# Changing a helical minibinder against a Pediococcus HTH protein

The target is a helix-turn-helix (HTH) domain-containing protein from Pediococcus, possibly a single domain of it. Its binding site is mostly helical, with some strand and loop, and mixes hydrophobic side chains with polar and charged ones.

Target sequence: MYKTDLLEKNQQNLFKILEILYLDGNPVTKQSLTKKLKISPATLKRYLEDLNEDVQPLVDENKVEIKIEANTASFKNTQKLCT

The binder is a 94-residue miniprotein that meets this site with two helices.

Starting design: SSSREVFREVLEYVAKRTIRKAVPILTEIAEERLEEARAAAAGDEEALAEIEEELREAGEMIYAQYRRFHKRINEILRRVEEEEEEEEEEEERR

The predicted pose of the binder on its target:
């Protein structure tokens, strides 16, 4: 059961990242994310990689764009640009 | 509205991926418990009934996890909606 507890904790952190990125509307620094979540930069890197993989079907449909750059991450609803 | 619905889809995809990762872990744990119980039982019918109950419990853990994720998604969407409504009210006052 402890292995599934870690999965659930990771899922909660992915949700926190998504909420932060969605509400900001501008690129957020990775340093800000590590401080808010109280995680290491290496852990954040893994979370962002997981997130990018998880939402790839929506990216392929041009519904969202997640950009992971050297120092920032951002989320955009690209359907908003088409209307 | 449309933006929040896309955001809901993103949250749901993340939750579905987490459940997909959990299934093989729960399956492996159940198989380990079954092997341990079978070795200890050595033909004991009461022990076999206990094994069946542990398999059922593993399935229920997956459903419980799904219910928790759905609740979290709804909580996040409520917070996002409230924040967007506050921004709209501030713009109207300008």
């Amino acid at each position: 059961m402890y292995k599934t507890d870690l999965l659930e904790k990771n899922q909660q952190n992915l949700f926190k990242i998504l909420e932060i990125l969605y509400l900001d509307g501008n690129p957020v620094t990775k340093q800000s994310l590590t401080k808010k979540l109280k995680i290491s930069p290496a852990t954040l890197k893994r979370y962002l990689e997981d997130l990018n993989e998880d939402v790839q079907p929506l990216v392929d449909e041009n519904k969202v764009e997640i950009k992971i750059e050297a120092n920032t991450a951002s989320f955009k609803n690209t359907q908003k640009l088409c209307t | 509205s449309s933006s929040r619905e896309v955001f809901r889809e993103v949250l749901e995809y993340v939750a579905k991926r987490t459940i997909r990762k959990a299934v093989p872990i729960l399956t492996e744990i159940a198989e380990e418990r079954l092997e341990e119980a079978r070795a200890a039982a050595a033909g004991d019918e009461e022990a076999l009934a206990e094994i069946e109950e542990e398999l059922r419990e593993a399935g229920e853990m997956i459903y419980a996890q799904y219910r928790r994720f759905h609740k979290r998604i709804n909580e996040i969407l409520r917070r996002v909606e409230e924040e967007e409504e506050e921004e709209e009210e501030e713009e109207e006052r300008r």

Each round applies several changes to the best design so far, and changes are always in the binder. All structures and binding outcomes come from a model's assessment of each variant, not from measurement.

Round 1. For binding to the target, Val10Ala, Tyr13Leu and Val14Ile are together predicted to be beneficial. All lie in the binder's first helix. Ile14 keeps valine's contacts with target Leu14, Phe15 and Asp54 and also reaches Leu51. Ala10 gives up target Leu18, Val55 and Leu58, keeping Phe75, while Leu13 takes over tyrosine's place against target Pro57 and Leu58. Redistributing hydrophobic bulk may seat the helix better, though no change can be credited alone. All three are carried forward.

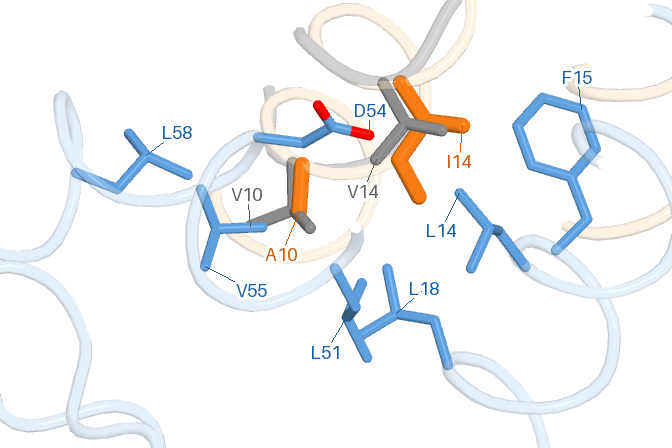
Val14Ile and Val10Ala near target Leu14, Phe15, Leu18 and Leu51, with old side chains gray, new ones orange and target residues blue. In every panel, a dashed line is a polar contact in that particular model; a bond that most other predictions lack is treated as absent in the text.

Round 2. Carrying Arg4Met, Lys21Glu and Arg72Tyr, the binder is expected to attach less firmly. On its second helix, Arg72 forms a salt bridge with target Glu8. Tyrosine hydrogen-bonds to target Glu8 and Gln12 but offers no charge. Binder Met4 gains a backbone hydrogen bond to target Tyr22, and Glu21 stays against target Leu7. Losing positive charge near acidic target residues is a plausible cost, and the changes are dropped.

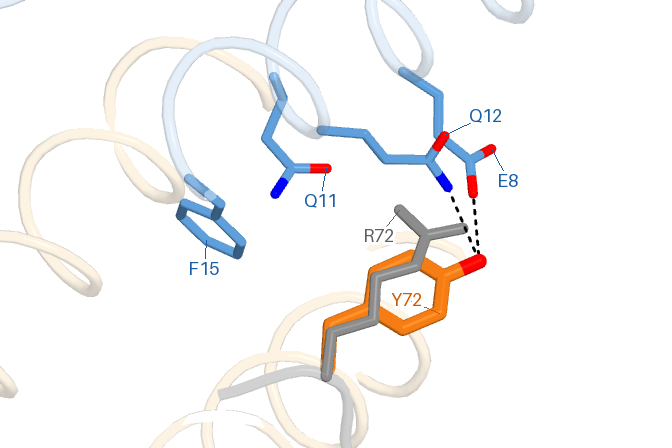
Arg72Tyr with target Glu8, Gln11, Gln12 and Phe15.

Round 3. Here Leu13Ala, Ala15Arg, Arg17Lys and Arg79Gly lower predicted binding. Binder Ala13 no longer reaches target Pro57 and Leu58, and Gly79 forfeits the salt bridge to target Glu19. Binder Lys17 preserves the bridges to target Glu53 and Asp54, while Arg15 only grazes the surface. The lost contacts, or glycine's tendency to loosen a helix, may be responsible. None of the changes is kept.

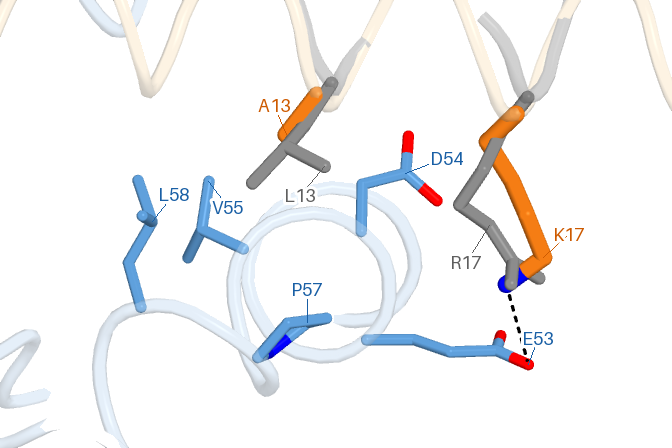
Arg17Lys and Leu13Ala with target Glu53, Asp54, Pro57 and Leu58.

Round 4. For modelled binding, Ile19Met, Gln65Ser and Phe69Ala are inconsequential. Binder position 19 has no stable contact before or after, and position 65 stays marginal. Ala69 gives up most of the ring's contact with target Glu8 and Gln11, which suggests that an aromatic group adds little against these polar side chains. The best design so far stands.

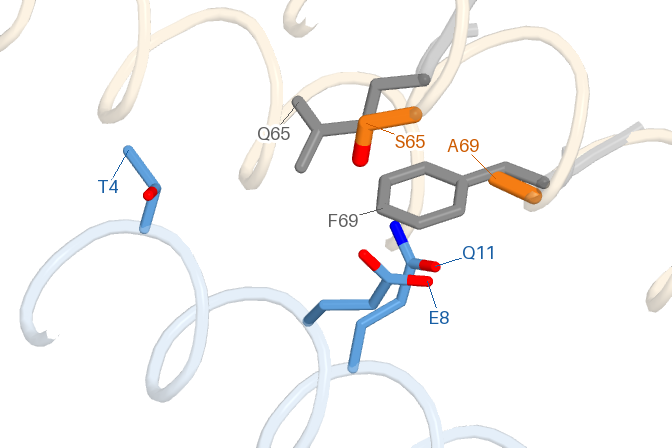
Phe69Ala and Gln65Ser with target Thr4, Glu8 and Gln11.

Round 5. With Val6Phe, Phe7Leu and Arg17Ala, the binder is predicted to attach about as firmly as before. Its Phe6 spreads beyond target Val64 to Tyr22, Phe75 and Asn77. Its Leu7 holds target Leu18 and Tyr22 but leaves Glu19, and its Ala17 loses the salt bridges to target Glu53 and Asp54. Gains and losses may cancel, or each may be small. The changes are not adopted.

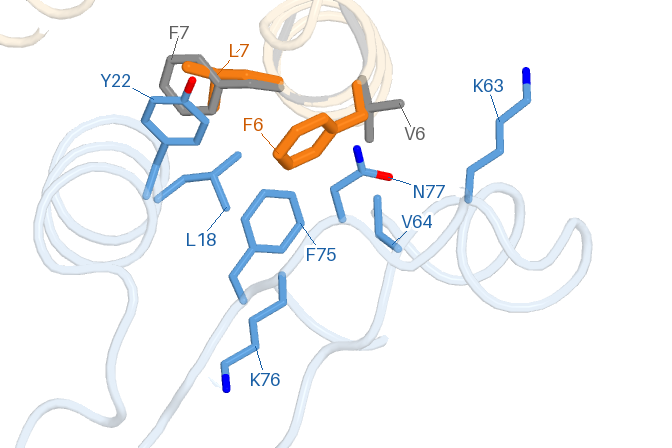
Val6Phe and Phe7Leu with target Leu18, Tyr22, Val64, Phe75 and Asn77.

Round 6. Here Ile14Lys, Leu26Trp and Met61Ile reduce computed binding. Binder Lys14 gains salt bridges to target Asp50 and Asp54 and a hydrogen bond to Gln11, but loses Leu51. Placing a charge beside target Leu14 and Phe15 may cost more than these bonds return. Binder Trp26 also loses leucine's contacts with target Met1 and Thr4, while position 61 shifts from the former to the latter, so the cause could be shared. The set is discarded.

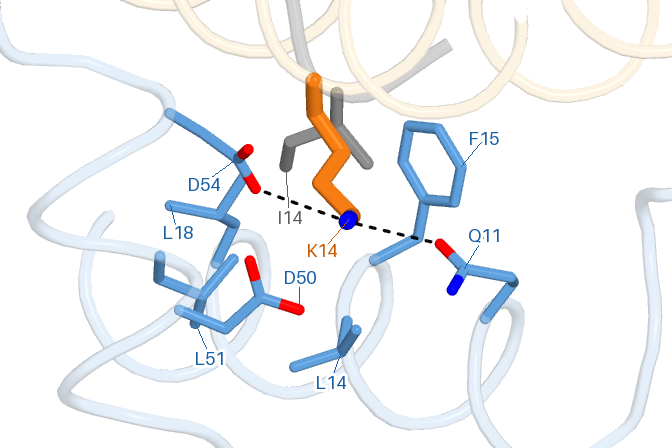
Ile14Lys with target Gln11, Leu14, Phe15, Asp50, Leu51 and Asp54.

Round 7. For binding to the target, Tyr63Glu and Leu77Met are predicted to be beneficial. Both sit in the binder's second helix, and neither position touches the target consistently, before or after. Binder Val6 gains contact with target Lys63, but the contacts do not really explain the improvement. Both changes are carried forward.

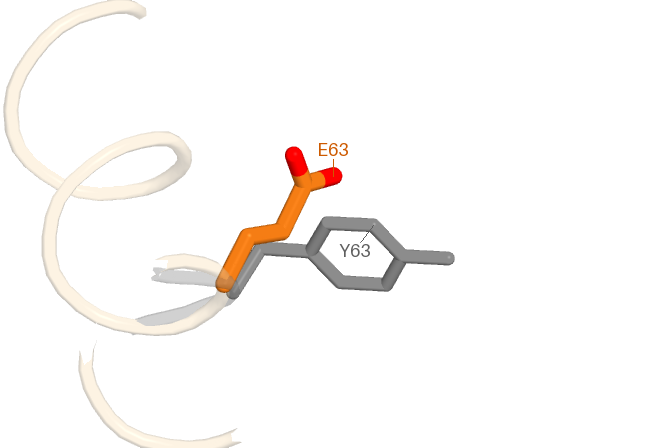
Tyr63Glu, with no target residue close enough to be drawn.

Round 8. Carrying Glu9Gln and Phe69Trp, the binder is expected to hold the target less firmly. Its Gln9 still rests against target Leu58 but, being neutral, loses the salt bridge to Lys63. Its Trp69 hydrogen-bonds to target Gln11 and leaves Glu8. Since removing the ring at position 69 is tolerated in round 4, the lost charge pair is a reasonable suspect, although tryptophan's bulk could also matter. Neither change is kept.

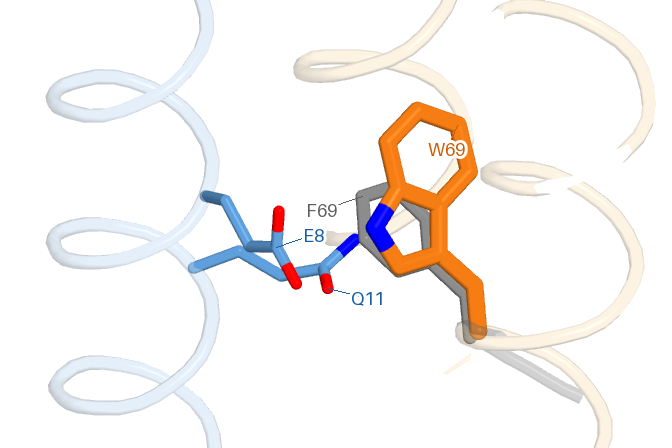
Phe69Trp with target Glu8 and Gln11.

Round 9. Here Arg4Thr and Phe7Tyr lower predicted binding sharply. Binder position 4 remains peripheral, and Tyr7 meets target Leu18, Glu19 and Tyr22 just as phenylalanine does. Nearby, however, binder Ala10 loses target Phe75, and binder Ser3 loses its contact with target Asn77. The added hydroxyl may be hard to accommodate in this largely hydrophobic patch, shifting the helix, but its effect is not isolated. Both changes are dropped.

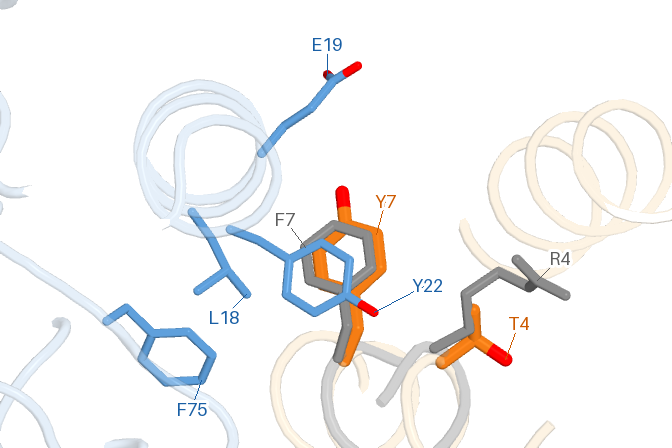
Phe7Tyr and Arg4Thr with target Leu18, Glu19, Tyr22 and Phe75.

Round 10. For modelled binding, Ala22Val, Glu54Ala, Gln65Ile and Tyr66Glu are beneficial. In the binder's first helix, Val22 settles against target Thr4 and Leu7, which alanine only brushes. In the second, positions 54 and 66 stay off the interface and position 65 remains marginal. Filling a small gap with valine is the most visible explanation, though the other changes may contribute. All four are carried forward.

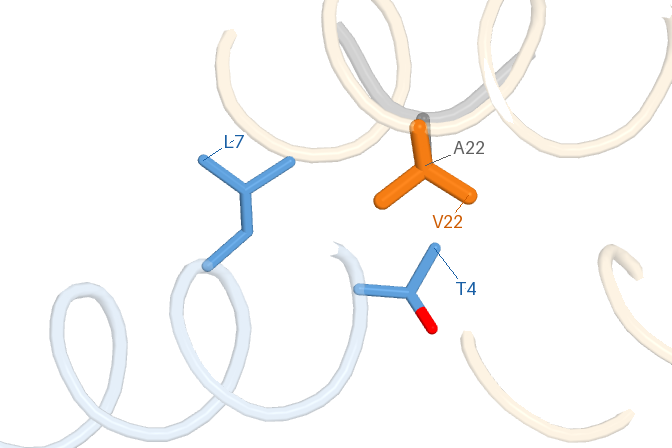
Ala22Val with target Thr4 and Leu7.

Round 11. With Ala10Ile, Phe69Leu and Glu84Val, the binder is predicted to attach less firmly. Its Ile10 adds contacts with target Leu18, Val55, Leu58 and Val64, yet its Val6, Ile14 and Thr18 lose target Val64, Leu51 and Leu7, respectively. A larger residue at position 10 may prop the helix away, which would fit round 1. Binder Val84 also loses the hydrogen bond to target Tyr22, and Leu69 leaves target Glu8. The set is discarded.

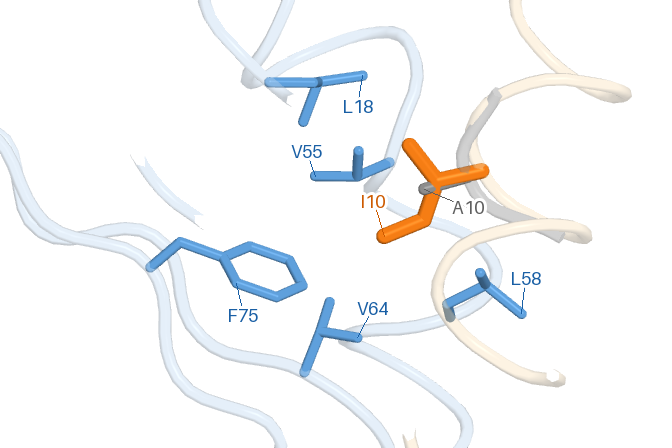
Ala10Ile with target Leu18, Val55, Leu58, Val64 and Phe75.

Round 12. Here Glu35Arg and Arg94Gln keep computed binding steady. Binder position 35 lies in the first helix and position 94 at the chain's end. Neither has a lasting target contact in either form, which probably explains why their charges matter little. The best design so far is unchanged.

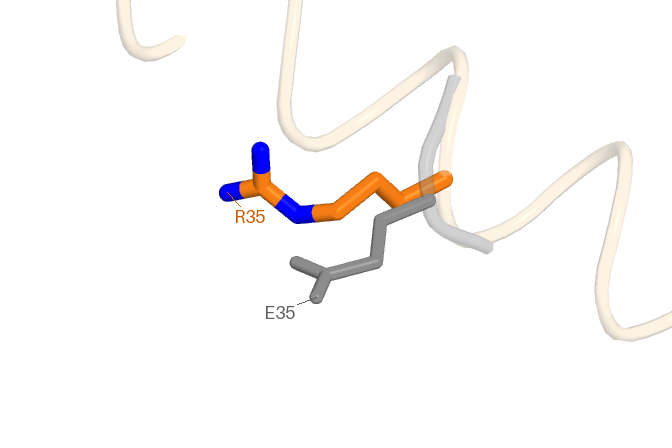
Glu35Arg, with no target residue near enough to be shown.

Round 13. For binding to the target, Phe7Leu, Glu83Ala and Arg94Asn are predicted to make little difference. Binder Leu7 again keeps target Leu18 and Tyr22, Ala83 largely releases target Leu23, and Asn94 stays clear of the site. Leucine is now tolerated without a phenylalanine at position 6, suggesting that position 7 needs hydrophobic character more than a ring. The changes are not adopted.

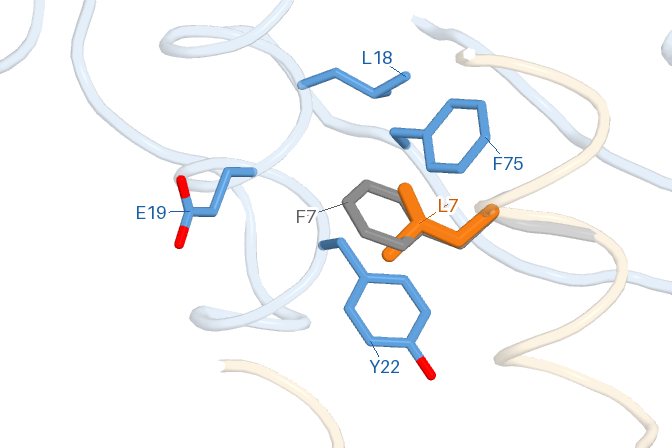
Phe7Leu with target Leu18, Glu19, Tyr22 and Phe75.

Round 14. Carrying Lys21Arg and Ile25Val, the binder is expected to attach with about equal firmness. Its Arg21 still lies against target Leu7, and its Val25 against target Lys3 and Thr4. Both changes conserve chemistry and partners, the likely reason so little happens. Neither is kept.

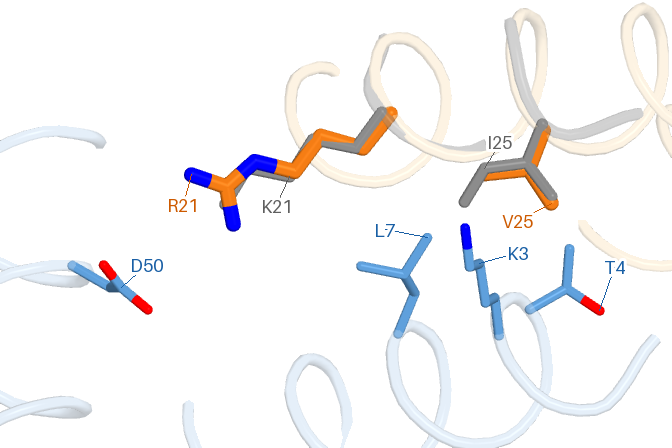
Ile25Val and Lys21Arg with target Lys3, Thr4, Leu7 and Asp50.

Round 15. Here Glu9Arg, Leu11His, Val22Thr and Ile73Val greatly lower predicted binding. Binder Arg9 pairs with target Glu61 but puts a positive charge beside Lys63, the former salt-bridge partner. Binder His11 brings a polar ring against target Phe15 and Leu18, Thr22 loses target Leu7, and Val73 retains target Phe15. Charge repulsion and a poorer hydrophobic match probably combine. The set is dropped.

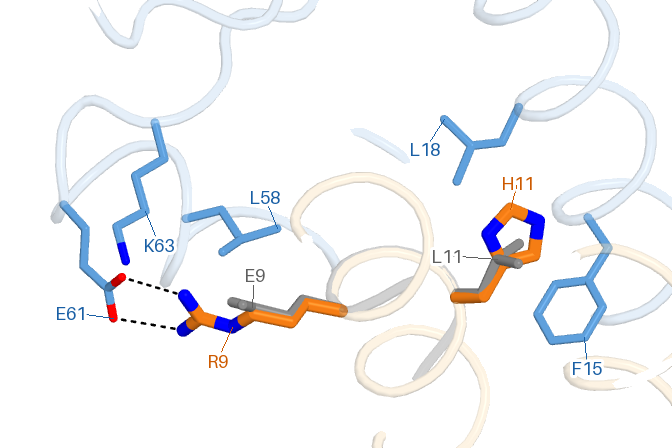
Glu9Arg and Leu11His with target Phe15, Leu18, Leu58, Glu61 and Lys63.

Round 16. For modelled binding, Glu9Trp, Ile14His, Arg68Lys and Glu83Met are very harmful. Binder Trp9 touches target Lys63 but cannot pair with its charge, and His14 hydrogen-bonds to target Asp54 while losing Leu51. Binder Lys68 and Met83 keep target Glu8 and Leu23, respectively, although binder Arg72 loses its bridge to that glutamate. The echoes of rounds 6, 8 and 15 point toward positions 9 and 14 without proving either responsible. Nothing is carried forward.

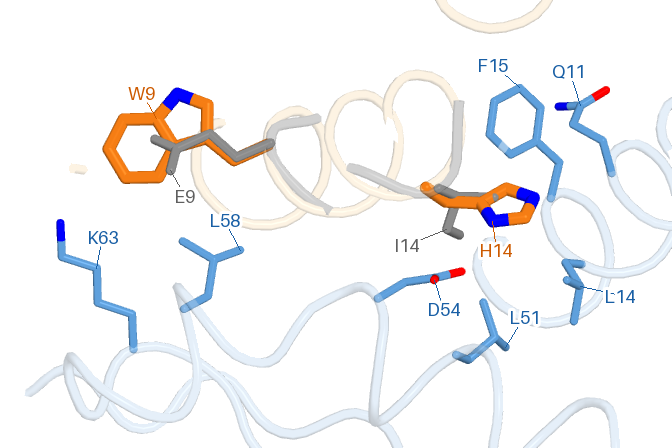
Ile14His and Glu9Trp with target Leu14, Phe15, Leu51, Asp54, Leu58 and Lys63.

Round 17. With Ala39Arg and Phe69Ala, the binder is predicted to hold on about as firmly as before. Its position 39 stays off the interface, and Ala69 only skims target Gln11 and Phe15 in place of the ring's contacts with Glu8 and Gln11. As in round 4, the ring seems dispensable, though a new salt bridge from binder Arg20 to target Asp54 may compensate. The best design so far stands.

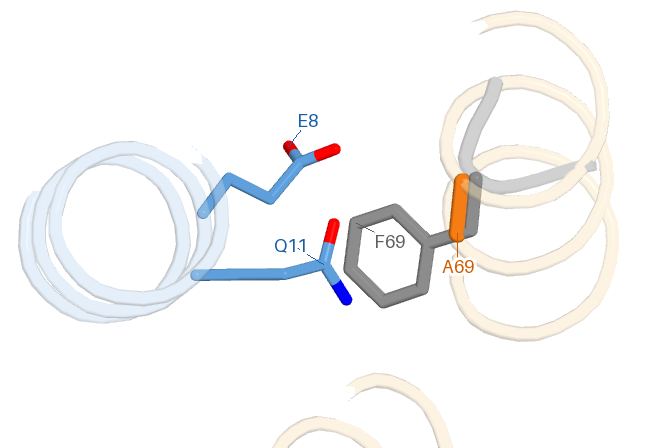
Phe69Ala with target Glu8 and Gln11.

Round 18. Here Arg4Leu and Ile76His keep predicted binding steady. Binder Leu4 gains a backbone hydrogen bond to target Tyr22. Binder His76 keeps target Phe15, reaches Lys16 and hydrogen-bonds to Glu19, which isoleucine simply leans on. These charged neighbours may make a polar ring acceptable. Neither change is adopted.

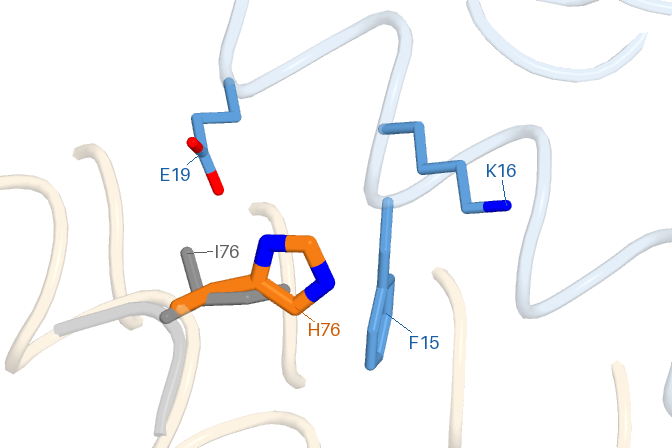
Ile76His with target Phe15, Lys16 and Glu19.

The best design overall is the one from round 10, which also carries the changes from rounds 1 and 7. It is predicted to bind far better than the starting design, and its interface is modelled with confidence.

Final design: SSSREVFREALELIAKRTIRKVVPILTEIAEERLEEARAAAAGDEEALAEIEEALREAGEMIEAIERRFHKRINEIMRRVEEEEEEEEEEEERR

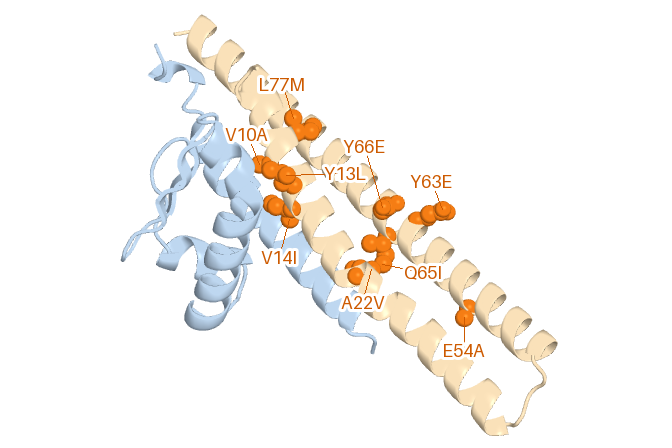
The final complex, with the target pale blue, the binder pale orange and side chains that differ from the start as orange spheres.

The predictions favor a closely fitted hydrophobic face on the binder's first helix, though each preference is inferred from grouped changes. This means phenylalanine or leucine at position 7 against target Leu18 and Tyr22, a small alanine at 10 against target Phe75, and leucines at 11 and 13. It continues with isoleucine at 14, reaching target Leu51, and valine at 22 against target Thr4 and Leu7.

Around that face, the predictions favor complementary charges: binder Glu9 opposite target Lys63 and, less certainly, binder Arg72 and Arg79 opposite target Glu8 and Glu19. Binder position 69 tolerates alanine, and 76 tolerates histidine. The predictions argue against tyrosine at 7, loss of the acid at 9, extra bulk at 10, and polar or charged side chains at 11 and 14, even where these bring new contacts.